# Shaping a minibinder against endoribonuclease YbeY

The target is endoribonuclease YbeY from Actinomycetota.

Target sequence: MTIEVSNESGIDVSEEELISVARFVIGKMDVNPAAELSMLLLDTAAMADLHMRWMDLPGPTDVMSFPMDELEPGGRPDAPEPGPSMLGDIVLCPEFAAKQAADAGHTLGQELALLTVHGVLHLLGYDHAEPDEEKEMFALQRELLEEWVADQVQAYHQDRQSQKDQRLLDKSRYFDELNHGDTP

Starting binder sequence: MRRRRRRALLEIYLGAIRMYGPGFSEERLEDLERRLEEAMDRGEDLLVVTLEAAAEAREAAER

No binding was measured; every structure and outcome here is a computed prediction.

## The binder's helices and the target loop

Round 1 changes L to M at both positions 9 and 51 of the binder. From what the model says, the pair likely enhances binding. In helix 1, M9 keeps leucine's contact with target H106 and trades target A104 for Q110. In helix 3, M51 still lies against target V153 and Y156 and also reaches Q152. Unbranched, flexible methionine may fit these surfaces more easily, though this round cannot divide the credit. The variant becomes the reference, the best design so far, on which the next change is built and judged.

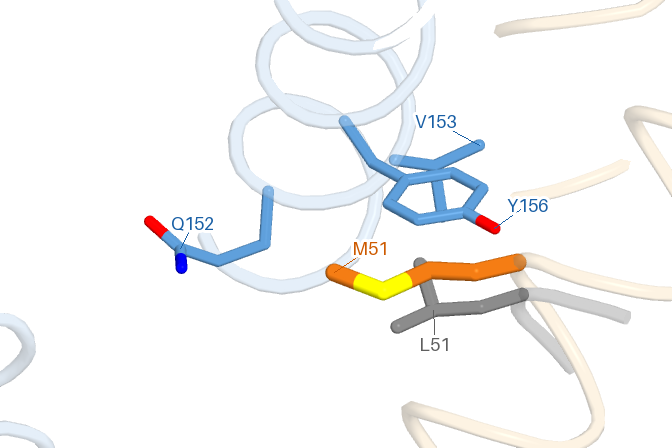
L to M at position 51 beside target Q152, V153 and Y156, with the old side chain gray, the new one orange and target residues blue. These views use one predicted model apiece and draw its polar contacts as dashes; the description keeps to bonds found in a majority of the models.

Round 2 combines M to Q at position 19 with G to A at position 43. For this variant, predicted affinity relative to the reference falls sharply. Binder M19, in helix 1, rests on target E147, while loop residue G43 only grazes target T107. After the changes, the model cannot place the binder reliably. Position 19 may need a nonpolar side chain, or the loop may need glycine's flexibility. Neither change is kept.

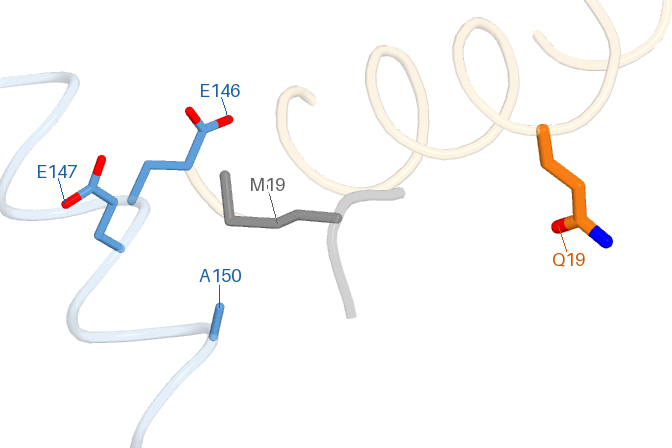
M to Q at position 19, overlaid on the reference pose near target E146, E147 and A150.

Round 3 changes E to W at position 11. Probably, this leaves the binder holding the target far less tightly, as modelled. Binder E11, in helix 1, only brushes target R142 and E146, yet tryptophan leaves no dependable binding arrangement. The large ring may fit poorly, and the lost negative charge may have complemented target R142. E11 stays.

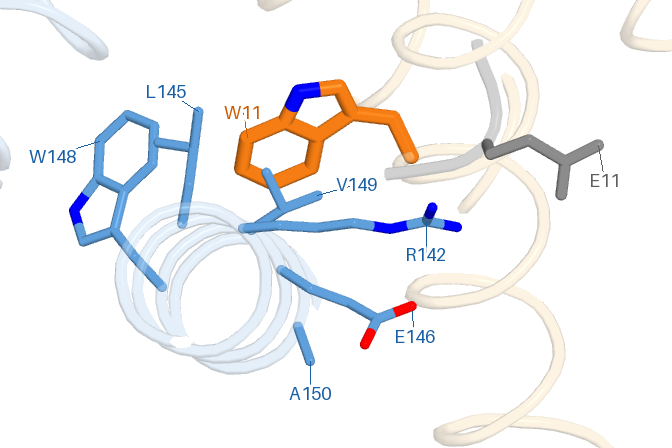
E to W at position 11, overlaid on the reference pose near target R142, L145, E146 and V149.

Round 4 changes M to Q at position 40, in helix 2. According to the model, this likely enhances binding. The residue's contact moves along the target loop from H106 to G105. A polar amide may suit the exposed backbone there better than methionine does, although no hydrogen bond appears to confirm it. Q40 enters the reference.

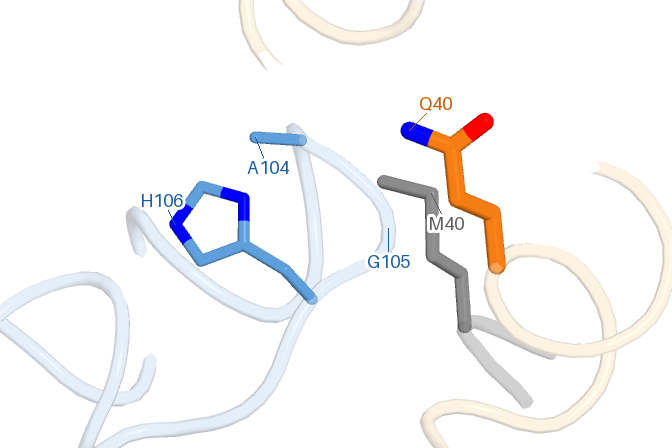
M to Q at position 40 beside target A104, G105 and H106.

Round 5 changes R to P at position 2, R to I at position 5 and Q to R at position 40. For this variant, computed affinity falls. In the reference, binder R2 and R5 hydrogen bond to the backbone of target D103 and Q100, respectively, and R5 forms a salt bridge with target E111. P2 and I5 lie against target F138 instead, while R40 stays on target G105. The start of helix 1 seems to shift once its polar anchors are gone, and the new packing may not repay their loss. The reference stands.

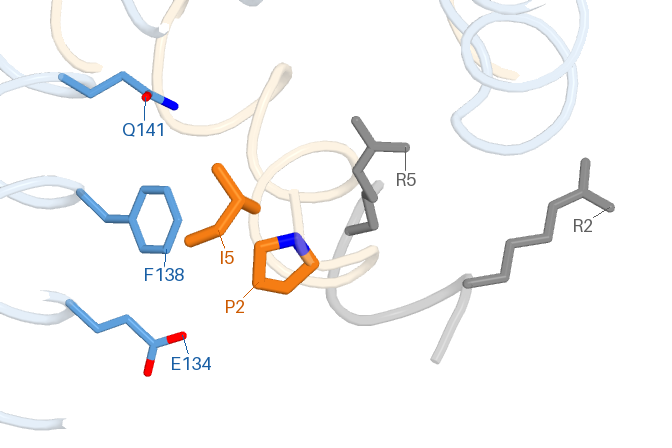
R to I at position 5 and R to P at position 2 near target E134, F138 and Q141, with the old binder overlaid on the new pose.

Round 6 changes E to K at both positions 11 and 44. The prediction is that this probably leaves the binder attached less tightly. Both sites are peripheral before and after: position 11 skims target E146, and loop position 44 skims target T107 and Q110. Lysine at 11 loses glutamate's faint contact with target R142, so charge repulsion is one possible cause. A salt bridge appears between binder E62 and target K164, but the variant is set aside.

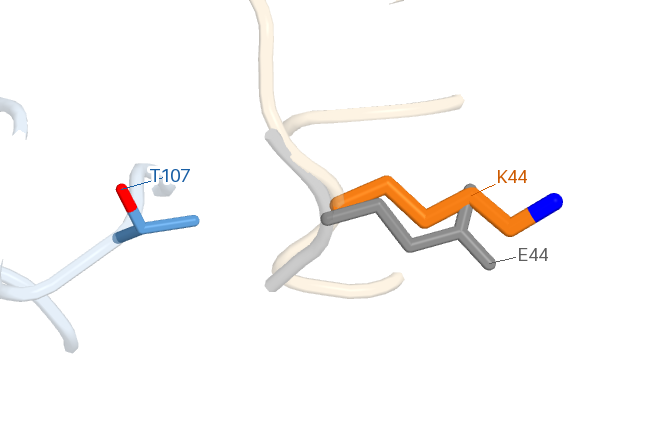
E to K at position 44 beside target T107.

## The target helix and a binder loop

Round 7 changes G to E at position 15 and R to Y at position 58. From what the model says, the pair likely enhances binding. In helix 1, E15 lies against target E146, which glycine hardly reaches. In helix 3, Y58 gives up arginine's hydrogen bond to target Q154 but remains on target H157. Binder I17, Y20 and A55 gain contacts with target V153, A150 and R160, respectively, while binder M19 and Q40 lose some packing. A broader fit along the target helix may outweigh the cost of bringing two glutamates together. Both changes are carried forward.

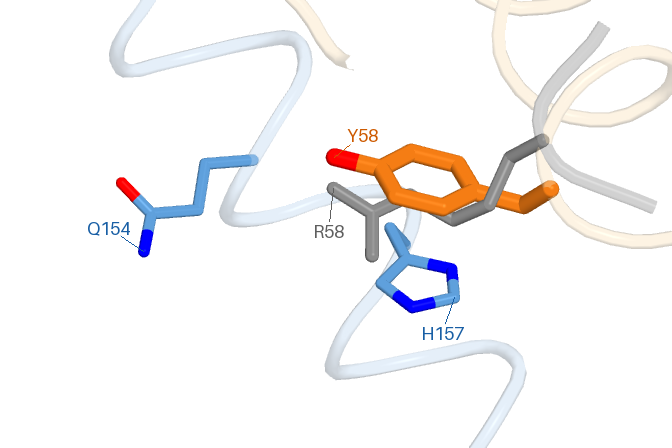
R to Y at position 58 beside target Q154 and H157.

Round 8 changes E to G at position 15, M to L at position 51 and Y to R at position 58. For this variant, expected affinity falls steeply. In the reference these residues meet target E146, the Q152, V153 and Y156 patch, and H157, respectively; with the starting residues restored, no convincing complex emerges. The variant differs from the round 4 design only at position 51, which suggests that methionine there helps seat helix 3. The reference is unchanged.

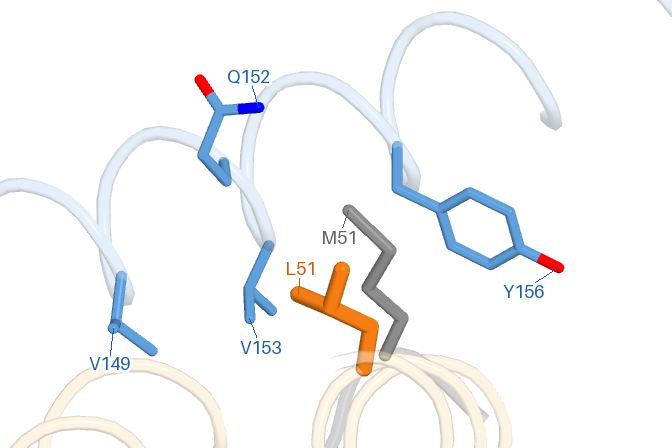
M to L at position 51, overlaid on the reference pose near target V149, Q152, V153 and Y156.

Round 9 changes F to L at position 24. In the model, this probably leaves the binder holding the target about as tightly. Neither side chain makes a lasting contact with the target from this loop, which may explain the indifference. F24 is retained.

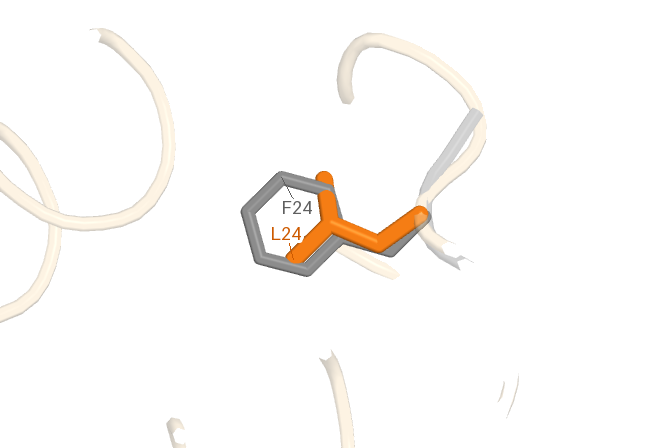
F to L at position 24, with no target residue near enough to be drawn.

## The binding face of helix 1

Round 10 changes M to W at position 9, I to F at position 12 and Y to D at position 20. The model indicates that these likely diminish binding greatly. W9 spreads from target H106 onto A104, L114 and L145, and F12 adds target R142 and V149 to isoleucine's L145 and E146. However, D20 scarcely reaches target Q154, whereas Y20 hydrogen bonds to target E147 and covers A150. The salt bridge from binder R5 to target E111 also disappears. The bulky rings may displace the helix, or the missing tyrosine may be decisive. Extra contacts need not mean a better fit, and all three changes are dropped.

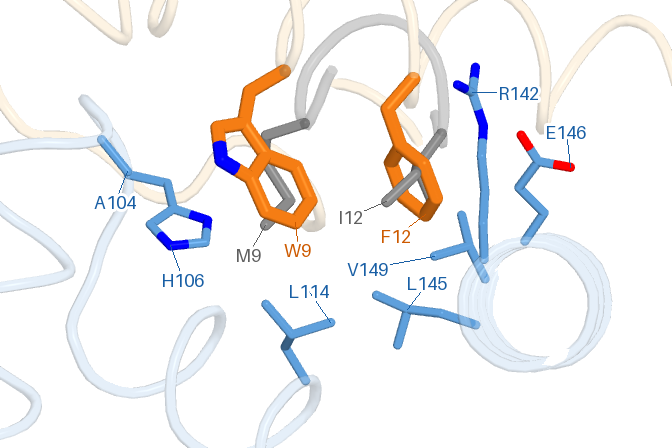
I to F at position 12 and M to W at position 9 among target H106, L114, R142, L145, E146 and V149.

Round 11 changes Y to T at position 20 and G to Y at position 43. For this variant, predicted affinity falls far below the reference, and the binder's placement becomes uncertain. Threonine is probably too short to replace tyrosine against target E147 and A150. As in round 2, though, the binder also loses its loop glycine near target T107, so either change could be responsible. Neither is kept.

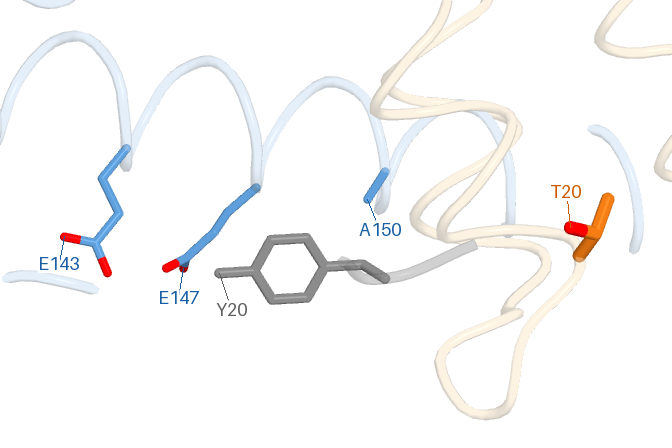
Y to T at position 20, overlaid on the reference pose near target E143, E147 and A150.

Round 12 changes R to D at position 2 and Y to H at position 20. Probably, the pair leaves the modelled binder attached much less tightly. No trustworthy pose remains to inspect. Aspartate may be repelled by target D103, where arginine packs and donates a hydrogen bond to the backbone, and histidine may lack tyrosine's reach toward target E147. The binder keeps R2 and Y20.

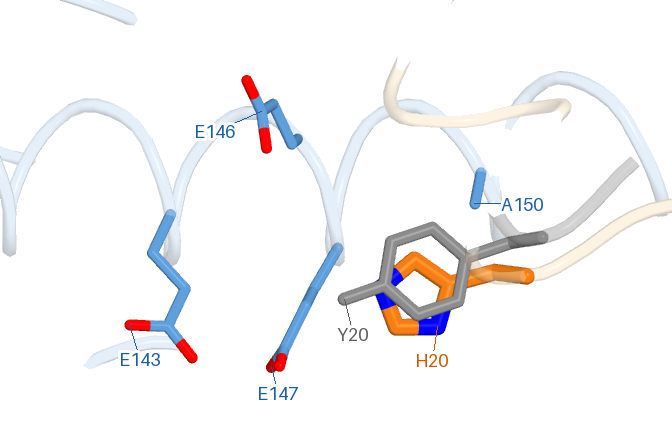
Y to H at position 20 near target E143, E146, E147 and A150.

Round 13 changes I to E at position 12. From what the model says, this likely diminishes binding severely. Binder I12 nestles against target L145 and E146, whereas the glutamate variant finds no well-defined position. A carboxylate between a leucine and another acid would plausibly suffer both loss of water and repulsion. This lone change gives direct evidence that position 12 matters, and I12 stays.

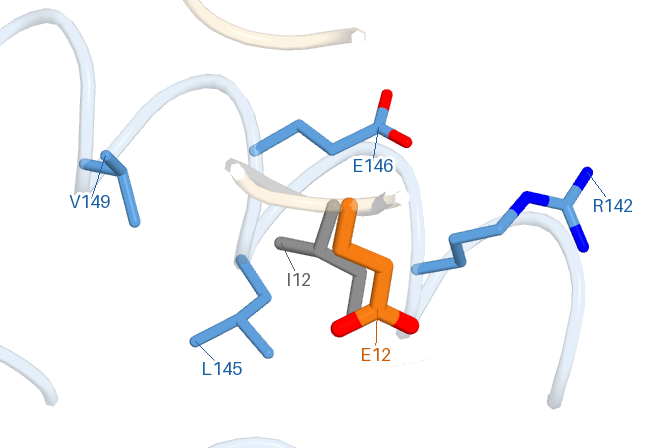
I to E at position 12 near target R142, L145, E146 and V149.

## Along helices 1 and 3

Round 14 changes A to G at position 16, G to M at position 21 and Y to E at position 58. For this variant, computed affinity rises. G16 only skims target E146 and V149, where alanine packs, and loop position 21 has no persistent target contact in either form. E58 stays against target H157, adding a hydrogen bond to it and a salt bridge to target R160. Binder R6 also gains a hydrogen bond to the backbone of target G105. Charge pairing at position 58 is an appealing explanation, but it is not tested alone. All three changes join the reference.

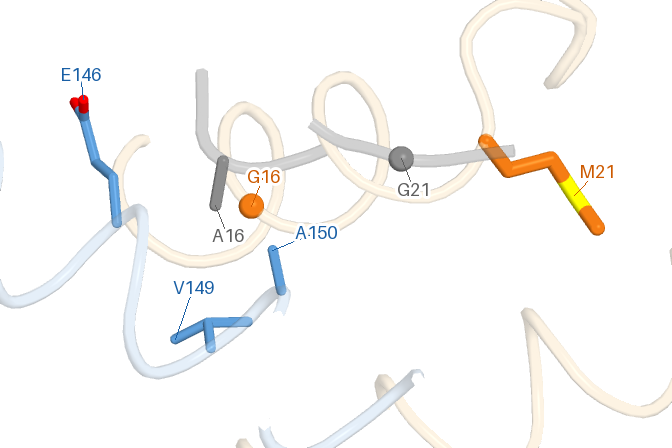
A to G at position 16 and G to M at position 21, with target E146, V149 and A150.

Round 15 changes R to H at position 6. By prediction, this probably leaves the binder holding the target less tightly. Binder R6 shares a backbone-to-backbone hydrogen bond with target A104, and both touches target G105 and bonds to its backbone. H6 barely reaches either residue. Arginine's length and hydrogen bond donors seem to fasten helix 1 to this loop, and R6 remains.

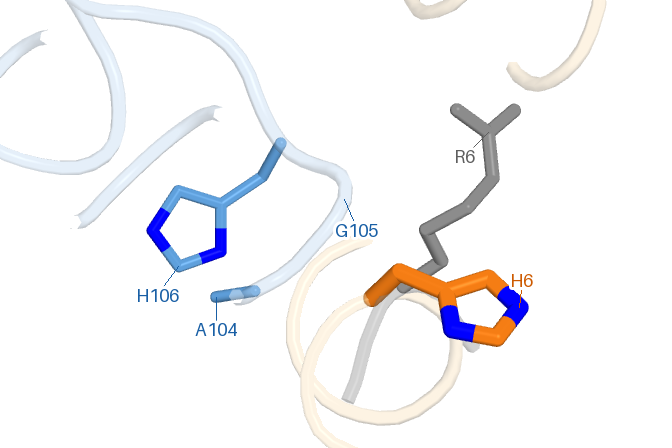
R to H at position 6 beside target A104, G105 and H106.

Round 16 changes R to E at position 3, M to L at position 19 and E to R at position 30. According to the model, the set likely enhances binding. L19 lies on target E146 and E147 just as methionine does, and positions 3 and 30 have no stable target contact before or after. Binder M9 gains target L114, while binder Y20 and Q40 lose some contacts. These shifts do not clearly explain the gain. All three changes are kept.

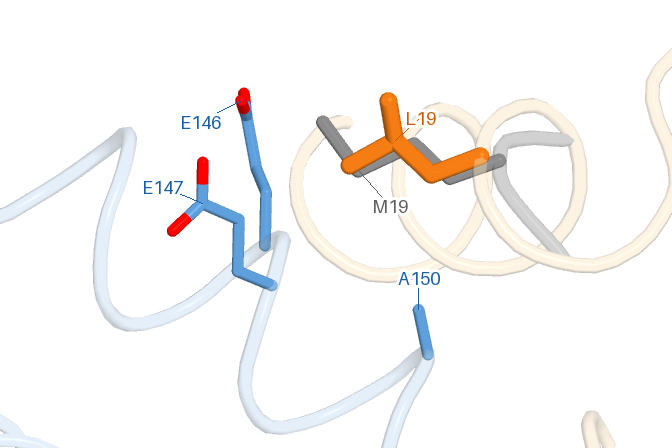
M to L at position 19 beside target E146, E147 and A150.

Round 17 changes L to Y at position 47, in helix 3. For this variant, predicted affinity falls sharply. Binder L47 fits against target W148, V149 and Q152. Tyrosine keeps W148 and Q152 and hydrogen bonds to the latter, but loses V149. A snug aliphatic fit appears to be worth more here than an added polar bond, and L47 stays.

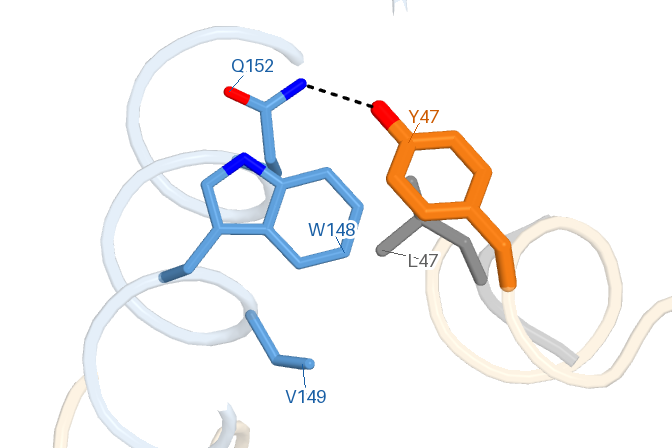
L to Y at position 47 beside target W148, V149 and Q152.

## The interface as a whole

The best design is the reference from round 16, which has a confidently modelled interface and is predicted to bind far better than the start.

Final binder sequence: MRERRRRAMLEIYLEGIRLYMPGFSEERLRDLERRLEEAQDRGEDLLVVTMEAAAEAEEAAER

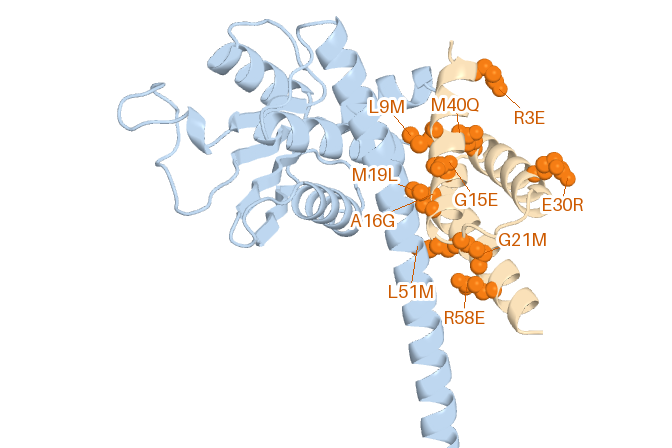
The final complex, with the target pale blue, the binder pale orange and the side chains that differ from the start as orange spheres.

The predictions favor a nonpolar center of moderately sized side chains. Binder I12 covers target R142, L145 and E146; binder L47 meets target W148, V149 and Q152; and binder M51 spans target Q152, V153 and Y156. Support is most direct for these positions. Grouped changes also point to methionine at 9 against target H106, Q110 and L114, a nonpolar residue at 19, and tyrosine at 20, which ends up on target A150, V153 and Q154.

Around this center, the predictions favor matched polar groups. Arginines at binder positions 2, 5 and 6 engage the target from A102 to G105, partly through its backbone, and glutamine does better than methionine at 40. Binder glutamates at 11, 58 and 59 pair with target R142, H157 and R160, respectively.

The predictions argue against an acid at position 12, tryptophan at 11, tyrosine at 47 and histidine at 6. Less certainly, since these changes never come alone, they also argue against shrinking binder Y20, replacing binder G43 or removing the arginines at 2 and 5.